# Designing a minibinder against an archaeal plasmid stabilization protein

The target is a plasmid stabilization system protein from Archaea, and the binder is an 88-residue minibinder.

Target sequence: MGRYSVLISKKADKFLSSKIDKKIKRKILDEILDLEDFPFLALSHDMAKIKGRDNYYRFRIGSVRIIFRIEKSDRKIFIEKIDLRGSAYK

Starting binder sequence: MSSSSSGPYRQLSRSAPPPGRPETIEEAVRRLRRLIRKLIRFREYFEVAIRAGTRSTAQAIEWFLLGLEAFRDELAEILAAYRAARRQ

Computed backbone of the complex, before any changes:
């Protein structure tokens, strides 16, 4: 049973589909769905609050970084952005 | 003002969206049992984080407080539903 519905932005969803190897994509999706039970699994993951942005967190899975926000009143978590660490590629 | 929906999103839920409040005594008991199991697992993760030093003590405590708040909130919902079900 999860307290939160997890939603993904179209931009992040497209990034997963087009930029991430499918084996790694499966692992990322499984770990993202652990957010349904936020914050109970946070201590087993590389998660941190983003300084200066209320209700925003970052979640790292290997070289992948995920930005999500929490709407407690609606019980929703929004995956806003997914990219590869070291955005210095650009 | 800030009630407007963000842009388009797709739901990623493993199952149907989370149900509302429990509507029967049996359902309330099931929710309570699952909530307790989550808290037990959460305590285990807290102990691992402290013992292994993967987080500062302050960070670990802050995360644990968030978990206790979530537990309290869900427990209150379960209790209210249980009381409503008994009145029926």
């Amino acid at each position: 049973m999860g307290r939160y519905s997890v939603l993904i932005s179209k931009k992040a969803d497209k990034f997963l589909s087009s930029k991430i190897d499918k084996k790694i994509k499966r692992k990322i999706l499984d770990e993202i769905l652990d957010l349904e039970d936020f914050p109970f699994l946070a201590l087993s993951h590389d998660m941190a609050k983003i300084k200066g942005r209320d209700n925003y967190y970052r979640f790292r899975i290997g070289s992948v970084r995920i930005i999500f926000r929490i709407e407690k009143s609606d019980r929703k978590i929004f995956i806003e952005k997914i990219d590869l660490r070291g955005s210095a590629y650009k | 003002m800030s009630s407007s929906s963000s842009g388009p999103y797709r739901q990623l839920s493993r199952s149907a969206p989370p149900p509302g409040r429990p509507e029967t005594i049996e359902e309330a008991v099931r929710r309570l049992r699952r909530l307790i199991r989550k808290l037990i697992r959460f305590r285990e993760y807290f102990e691992v984080a402290i013992r292994a030093g993967t987080r500062s003590t302050a960070q670990a405590i802050e995360w644990f407080l968030l978990g206790l708040e979530a537990f309290r909130d869900e427990l209150a919902e379960i209790l209210a539903a249980y009381r409503a079900a008994r009145r029926q």

The site combines three kinds of surface. The target's strand residues Val6 to Ser9 offer exposed backbone that a binder strand can pair with. Next to them is a greasy patch built from Phe38, Pro39, Phe40, Leu41, Ala42, Leu43, Met47 and Tyr57. Around both lie charged residues: Arg3, Lys10, Arg69, Lys72 and Arg75 are positive, while Asp13, Glu36, Asp37 and Glu80 are negative.

The starting binder lays its N-terminal segment along the strand and covers the greasy patch with two helices. Structures and outcomes here are all computed from modeled complexes of target and binder, not measured, and whether any of these designs really binds is unknown. Each variant is compared with the running best, which at first is the starting design.

## 1. Arg14 to Leu and Phe42 to Pro

This variant carried two mutations, Arg14 to Leu in a loop and Phe42 to Pro in the first helix, and it came out far behind in the prediction. The running best stayed. Before the change, the binder's Phe42 packed against the target's Phe40 and Leu43, while Arg14 only just reached Glu36. The variant gave no reliable pose, so its new contacts can't be read. Proline tends to break helices, which may be the larger problem, but the two mutations were not separated.

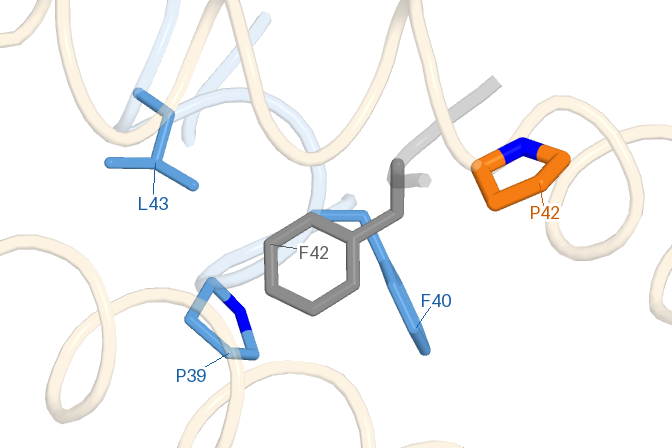
Close-up of Phe42 to Pro near the target's Pro39, Phe40 and Leu43, with the old side chain gray, the new one orange, the target blue, and the variant laid onto the earlier design's pose. Here and below, any dashes link polar atoms that lie close in one sampled model; the text counts only contacts that most of the models share.

## 2. Tyr45 to Phe and Arg55 to Tyr

With Tyr45 to Phe in the first helix and Arg55 to Tyr in a loop, computed binding went down, and the running best was kept. Phe45 still packed on the target's Leu43 and Ser44 but lost Leu41. Arg55's side chain had hydrogen-bonded to the backbone of Ala42, His45 and Met47; Tyr55 kept only the Met47 bond, along with packing on Leu43. The lost hydrogen bonds may have contributed, though the binder's Leu12 also let go of Val6 and Leu29.

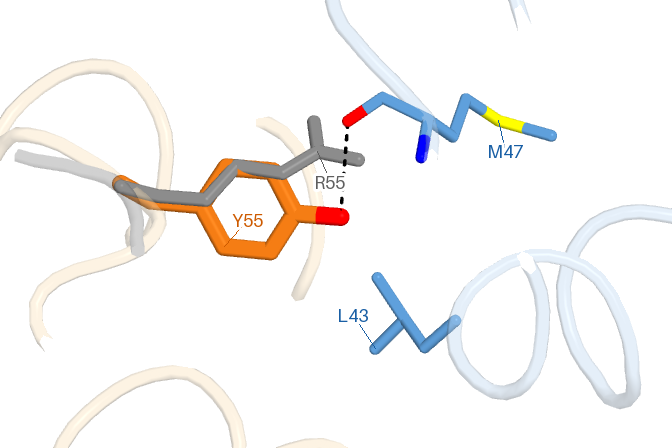
Close-up of Arg55 to Tyr near the target's Leu43 and Met47, with the old binder laid onto the new pose.

## 3. Arg55 to Lys and Leu66 to Ile

Here Arg55 became Lys and Leu66, in the second helix, became Ile. The prediction hardly moved, so the running best was left unchanged. Lys55 still packed on the target's Leu43 and hydrogen-bonded to the backbone of His45 and Met47, giving up only Ala42. Ile66 stayed packed on Pro39. Both swaps preserve the character of the side chain, charged in one case and greasy in the other, which probably explains the small effect.

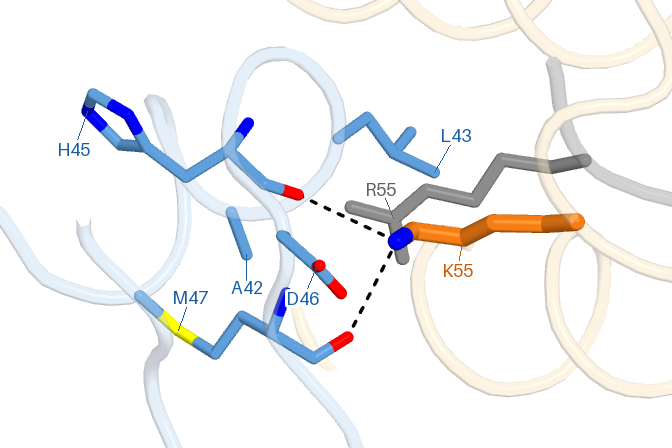
Close-up of Arg55 to Lys near the target's Ala42, Leu43, His45, Asp46 and Met47.

## 4. Tyr9 to Asn, Leu12 to Glu and Asp73 to Gln

These three mutations together were predicted to weaken binding by a large margin, and none was carried forward. In the running best, Tyr9 packed on the target's Leu7, Ile8, Ser9, Phe78 and Glu80 and hydrogen-bonded with Arg69 and Glu80. Leu12 packed on Val6, Ile8 and Leu29, and Asp73 sat at the fringe near Arg3. No trustworthy pose emerged for the variant. A likely factor is Glu12, which would put a charge among greasy target residues, but its share can't be isolated.

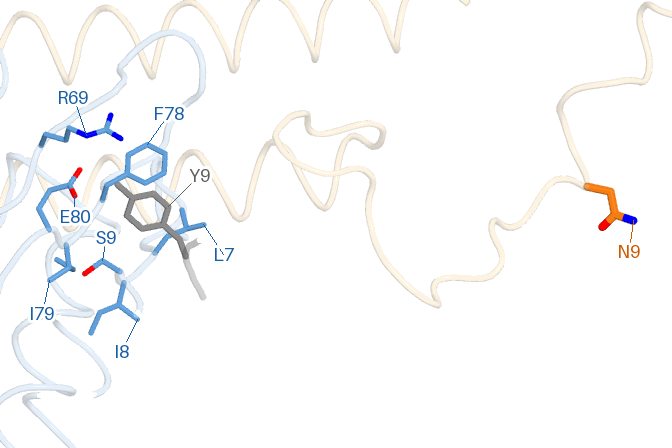
Close-up of Tyr9 to Asn near the target's Leu7, Ile8, Ser9, Arg69, Phe78, Ile79 and Glu80, with the variant laid onto the earlier design's pose.

## 5. Leu12 to Ile, Arg34 to Gln and Lys38 to Leu

This variant, with Leu12 to Ile in the loop and Arg34 to Gln and Lys38 to Leu in the first helix, came out ahead in the prediction and became the running best. Ile12 kept its backbone pairing with the target's Val6 and its packing on Val6 and Ile8, though not on Leu29. Gln34 still rested on Met1. Lys38 had formed a salt bridge with Asp37; Leu38 packed on Asp37 and Phe40 instead. A greasy side chain may suit Phe40 better, but the gain belongs to all three mutations.

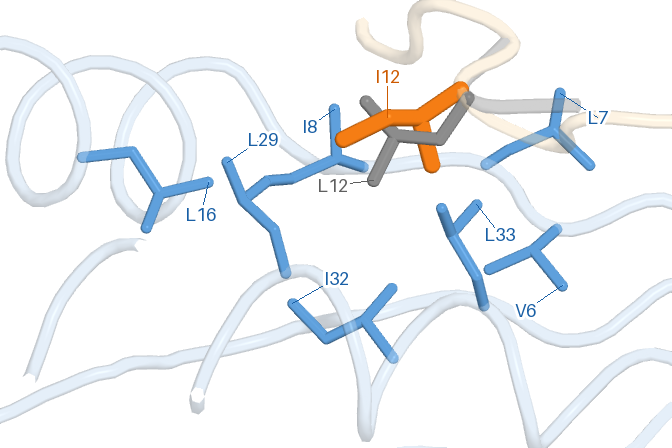
Close-up of Leu12 to Ile near the target's Val6, Leu7, Ile8, Leu16, Leu29, Ile32 and Leu33.

## 6. Arg14 to Met and Arg41 to Tyr

Changing Arg14 to Met and Arg41 to Tyr brought a large predicted loss, and the running best held. Arg14 had by now settled against the target's Leu33, with its backbone hydrogen-bonded to Glu36. Met14 kept the backbone bond but lost Leu33. Arg41, in the first helix, had been only marginally close to Leu41, and Tyr41 found no lasting contact. These modest changes don't account for so large a drop.

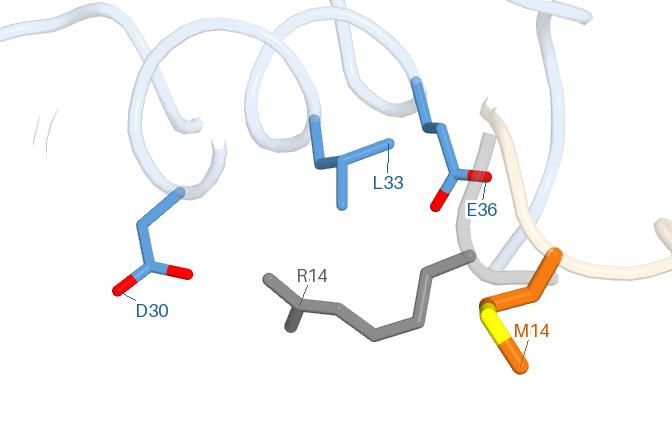
Close-up of Arg14 to Met near the target's Asp30, Leu33 and Glu36.

## 7. Ile12 to Met and Arg55 to Leu

The variant with Ile12 to Met and Arg55 to Leu came out behind, so neither mutation was kept. Met12 held every contact Ile12 had made and added the target's Ile32. Leu55 still packed on Leu43 but lost all the side-chain hydrogen bonds to the backbone of Ala42, His45 and Met47. Leucine's side chain cannot form such bonds, a plausible cost, although Arg14 also lost its contacts with Leu33 and Glu36.

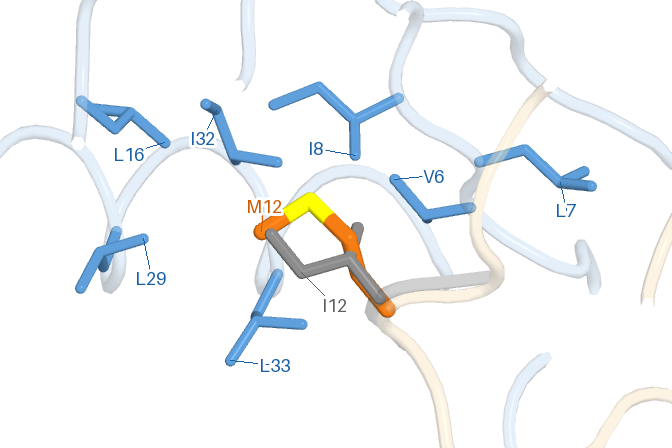
Close-up of Ile12 to Met near the target's Val6, Leu7, Ile8, Leu16, Leu29, Ile32 and Leu33.

## 8. Tyr9 to Gln and Gly67 to Phe

Tyr9 to Gln, on the binder's strand, was paired with Gly67 to Phe in the second helix. Computed binding went down sharply, and the running best remained. Gln9 still touched the target's Leu7, Ile8 and Phe78 but lost Ser9, Glu80 and the hydrogen bonds with Arg69 and Glu80. Phe67 packed on Phe40, while the binder's Phe42 lost that same residue. Losing tyrosine's aromatic ring may have hurt, but Phe67 could share the blame.

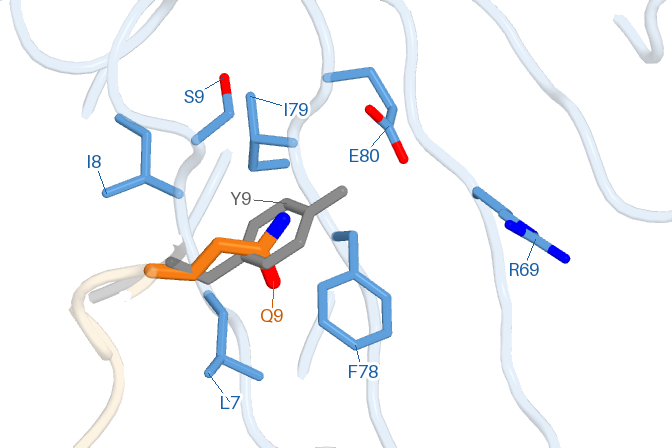
Close-up of Tyr9 to Gln near the target's Leu7, Ile8, Ser9, Arg69, Phe78, Ile79 and Glu80.

## 9. Pro8 to Gly and Gln34 to His

With Pro8 to Gly in the N-terminal loop and Gln34 to His in the first helix, the variant was predicted to strengthen binding, and both mutations were carried forward. Gly8 kept the backbone pairing with the target's Lys10. His34 traded packing on Met1 for a hydrogen bond to Asp37. A polar side chain beside an acidic one is a sensible match and may have helped, though several small contacts elsewhere were lost and the effect of Gly8 was not tested alone.

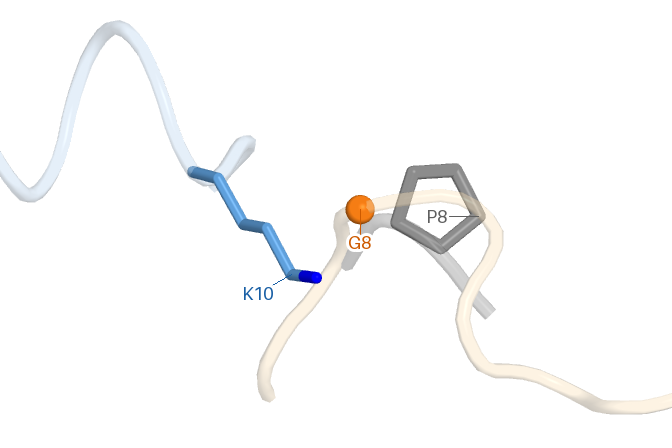
Close-up of Pro8 to Gly near the target's Lys10.

## 10. Ile12 to Val and Glu74 to Asn

Ile12 to Val and Glu74 to Asn together gave a predicted loss, leaving the running best in place. Val12 kept its backbone pairing with the target's Val6 and its packing on Ile8, and it gained Ile32 but no longer packed on Val6. In the second helix, Glu74 had formed salt bridges with Arg3 and Arg75. Asn74 replaced them with a side-chain hydrogen bond to the backbone of Gly2. Losing a negative charge opposite two arginines probably mattered, though Val12 may have contributed.

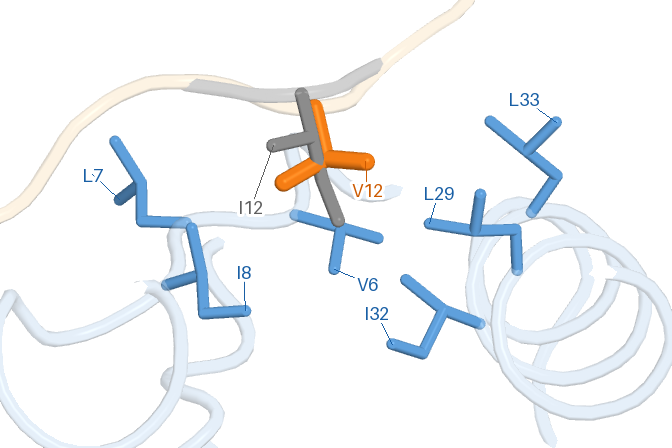
Close-up of Ile12 to Val near the target's Val6, Leu7, Ile8, Leu29, Ile32 and Leu33.

## 11. Arg10 to Ile and Ser13 to Val

The variant with Arg10 to Ile and Ser13 to Val fell behind the running best, which was retained. Ile10 kept the strand's backbone pairing with the target's Ile8, but the salt bridge with Asp13 gave way to packing on Lys10 and Asp13. Ser13 had used both backbone and side chain to hydrogen-bond with Val6, and it also packed on Val6 and Glu36. Val13 made no lasting contact. Both mutations removed polar groups that had partners, a likely reason for the loss.

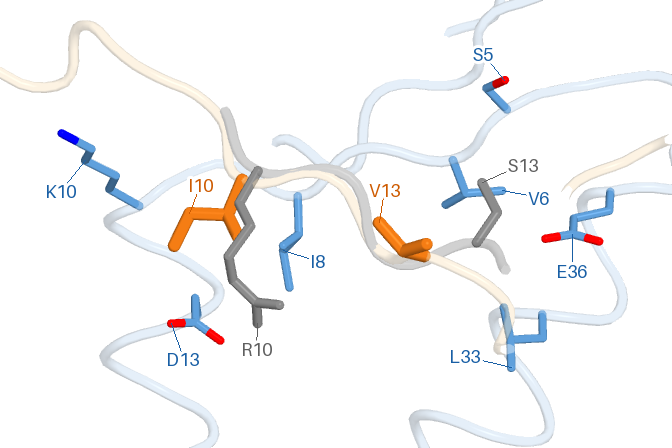
Close-up of Arg10 to Ile and Ser13 to Val near the target's Ser5, Val6, Ile8, Lys10, Asp13, Leu33 and Glu36.

## 12. Ser5 to Tyr and Arg55 to His

Ser5 to Tyr, near the binder's N-terminus, and Arg55 to His produced a predicted gain, and the variant became the running best. Ser5 had made no lasting contact; Tyr5 packed on the target's Lys10 and Asp13 and hydrogen-bonded with Asp13. His55 kept its packing on Leu43 but lost the hydrogen bonds to the backbone of His45 and Met47. The new contacts of Tyr5 are the likelier source of the gain, though the mutations were not tested apart.

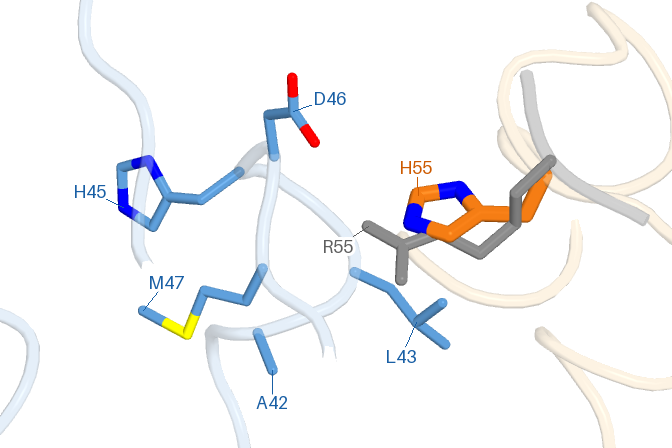
Close-up of Arg55 to His near the target's Ala42, Leu43, His45, Asp46 and Met47.

## 13. Ser15 to Arg and Trp63 to Phe

Ser15 to Arg in the loop and Trp63 to Phe in the second helix were predicted to weaken binding, and the running best stayed as it was. Position 15 lay at the edge of the target's Ser5 both before and after. Trp63 sat on the greasy patch, touching Phe38, Pro39, Ala42, Leu43, Met47 and Tyr57. Phe63 lost Pro39 and picked up Ala48. The smaller ring may fill the patch less well, but the binder's Ala16 also lost its contacts with Tyr4 and Ser5.

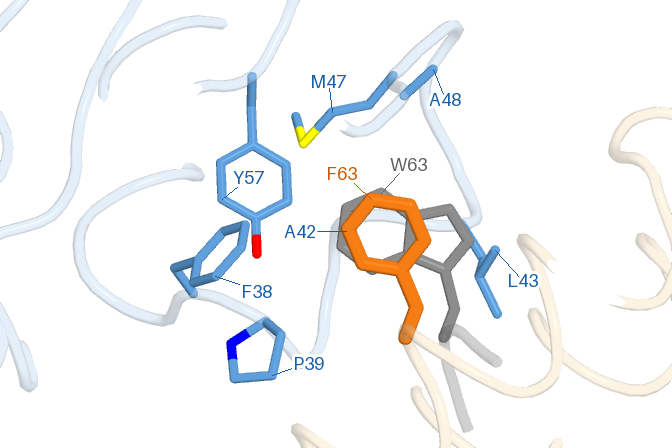
Close-up of Trp63 to Phe near the target's Phe38, Pro39, Ala42, Leu43, Met47, Ala48 and Tyr57.

## 14. Phe64 to His and Glu74 to Tyr

Two second-helix mutations, Phe64 to His and Glu74 to Tyr, left this variant far behind in the prediction, and neither was kept. Phe64 had no lasting contact with the target, whereas Glu74 held salt bridges with Arg3 and Arg75. The model did not settle on a dependable pose. Tyrosine lacks the negative charge that the two arginines had been paired with, which may explain part of the drop; the role of His64 remains unclear.

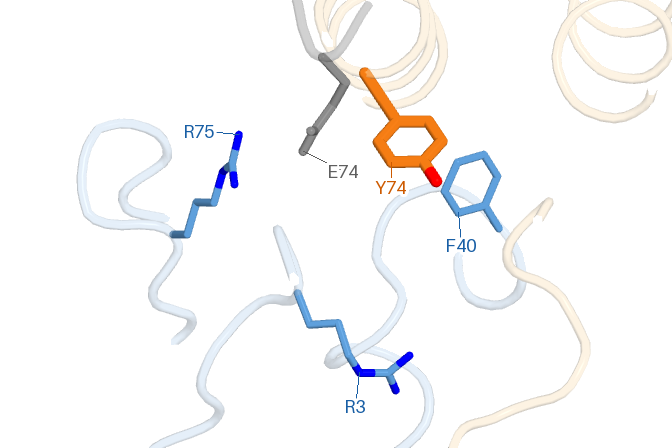
Close-up of Glu74 to Tyr near the target's Arg3, Phe40 and Arg75.

## 15. Arg10 to Leu, Phe42 to Ile and Glu77 to Ile

This triple variant, Arg10 to Leu, Phe42 to Ile and Glu77 to Ile, came out behind, and the running best was unchanged. Leu10 kept the backbone pairing with the target's Ile8 but not the salt bridge with Asp13. Ile42 still packed on Phe40. Glu77, in the second helix, had formed a salt bridge with Arg75, which Ile77 scarcely approached. The loss of two charge pairs is the most visible cost, though no single mutation can be blamed.

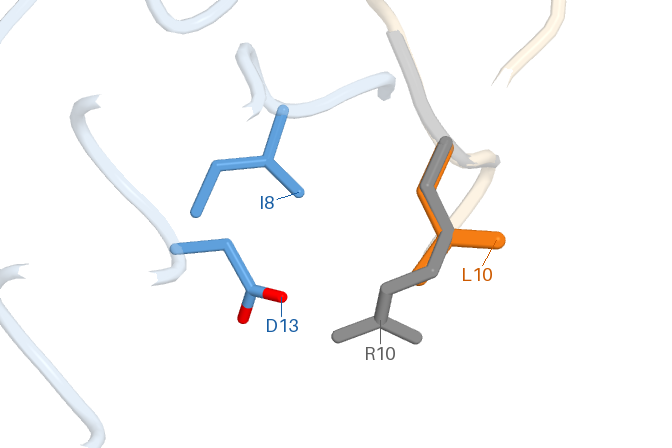
Close-up of Arg10 to Leu near the target's Ile8 and Asp13.

## 16. Tyr5 to Asn and Tyr9 to Pro

Replacing Tyr5 with Asn and Tyr9 with Pro lowered computed binding, so both tyrosines stayed in the running best. Asn5 lost the packing on the target's Lys10 and Asp13 and the hydrogen bond with Asp13. Pro9 still touched Leu7 and Phe78, but lost Ile8, Ser9, Glu80 and the hydrogen bonds with Arg69 and Glu80. The neighboring Gly8 also gave up its backbone pairing with Lys10. The loss of two aromatic, hydrogen-bonding side chains fits the result, without showing which counted more.

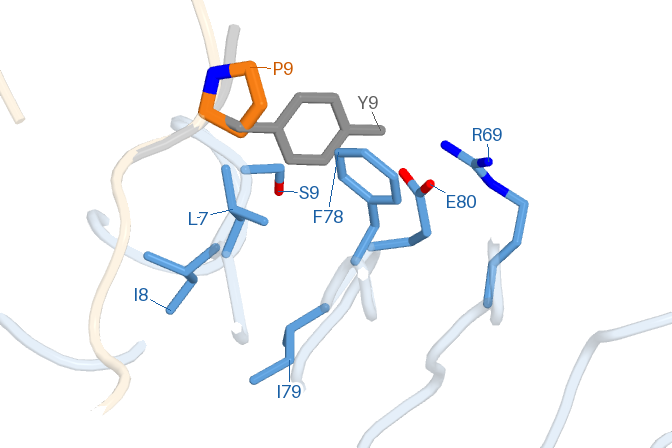
Close-up of Tyr9 to Pro near the target's Leu7, Ile8, Ser9, Arg69, Phe78, Ile79 and Glu80.

## 17. Ser15 to Arg and Glu74 to Tyr

Ser15 to Arg and Glu74 to Tyr were predicted to weaken binding greatly, and the running best was kept. Arg15 remained at the fringe of the target's Ser5. Tyr74 packed on Arg3 but formed no salt bridge with it or with Arg75, although the binder's Glu77 gained one with Arg3. Removing the negative charge at position 74 is the likeliest cost, with some doubt because Arg15 came along.

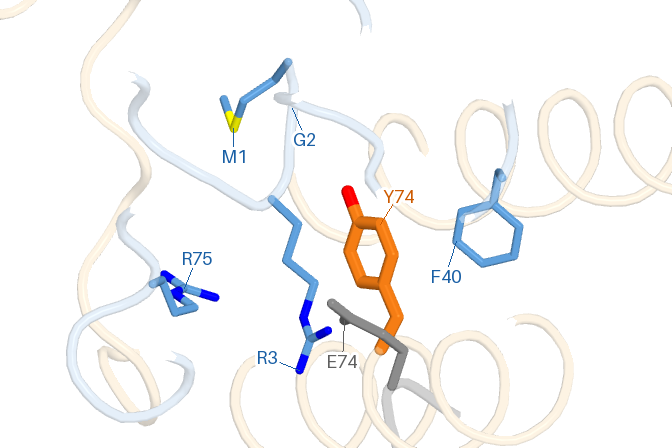
Close-up of Glu74 to Tyr near the target's Met1, Gly2, Arg3, Phe40 and Arg75.

## 18. Ala28 to Leu and Trp63 to Phe

The variant with Ala28 to Leu in the first helix and Trp63 to Phe in the second was a predicted loss, and the running best stood. Position 28 had no lasting target contact with either residue. Phe63 again gave up the target's Pro39 for Ala48, while keeping Phe38, Ala42, Leu43, Met47 and Tyr57. The smaller ring is a reasonable suspect, but Gln11 and Ala16 also lost contacts near the strand.

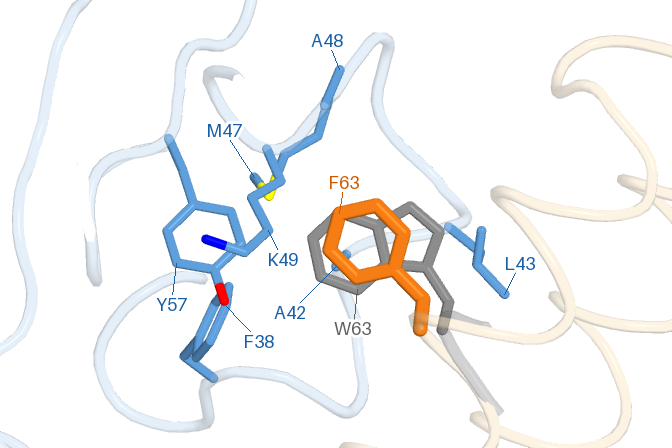
Close-up of Trp63 to Phe near the target's Phe38, Ala42, Leu43, Met47, Ala48, Lys49 and Tyr57.

## The best design

The overall best is the variant from the twelfth trial, predicted to bind far better than the starting design. It differs by Ser5 to Tyr, Pro8 to Gly, Leu12 to Ile, Arg34 to His, Lys38 to Leu and Arg55 to His.

Final binder sequence: MSSSYSGGYRQISRSAPPPGRPETIEEAVRRLRHLIRLLIRFREYFEVAIRAGTHSTAQAIEWFLLGLEAFRDELAEILAAYRAARRQ

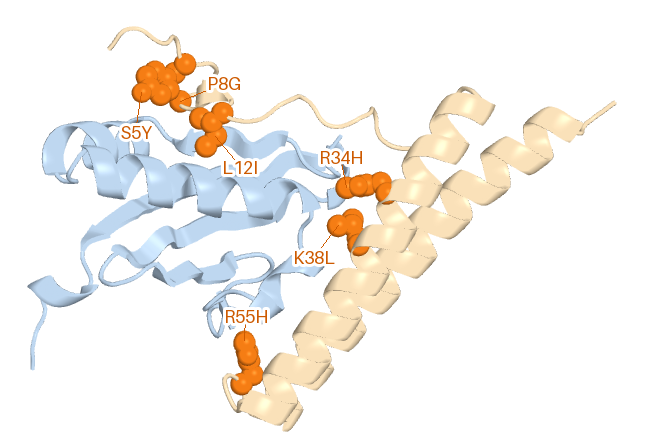
The whole final complex, with the target pale blue, the binder pale orange, and the side chains that differ from the start shown as orange spheres.

## What this target wants from a binder

The predictions favor a binder strand that pairs with the target's edge and carries Tyr at position 9. Asn, Gln and Pro there all fell behind, each alongside other mutations. Position 12 wants a greasy side chain: Ile was in a winning combination, Val and Met in losing ones, and Glu in a far worse one. Arg10, facing Asp13, and Ser13, bonded to Val6, also look worth keeping, as does Tyr5.

On the helices, the greasy patch favors broad, nonpolar side chains: Trp63, Phe42 and Leu38. Near the target's Arg3 and Arg75, the predictions favor acids at positions 74 and 77, and every variant that lost Glu74 fell behind. His34 suits the neighborhood of Asp37.

Position 55 is less clear. Lys matched Arg, His appeared in a gain, and Tyr and Leu appeared in losses, so hydrogen bonds there don't settle the matter alone. Arg14 is also best left alone, though the contacts explain little of why. The main things to avoid are proline within the helix, charge against the greasy strand residues, and uncharged replacements for side chains already in salt bridges, with Lys38 to Leu, beside Phe40, as the exception. Because mutations were always tested in combination, these are leanings rather than rules.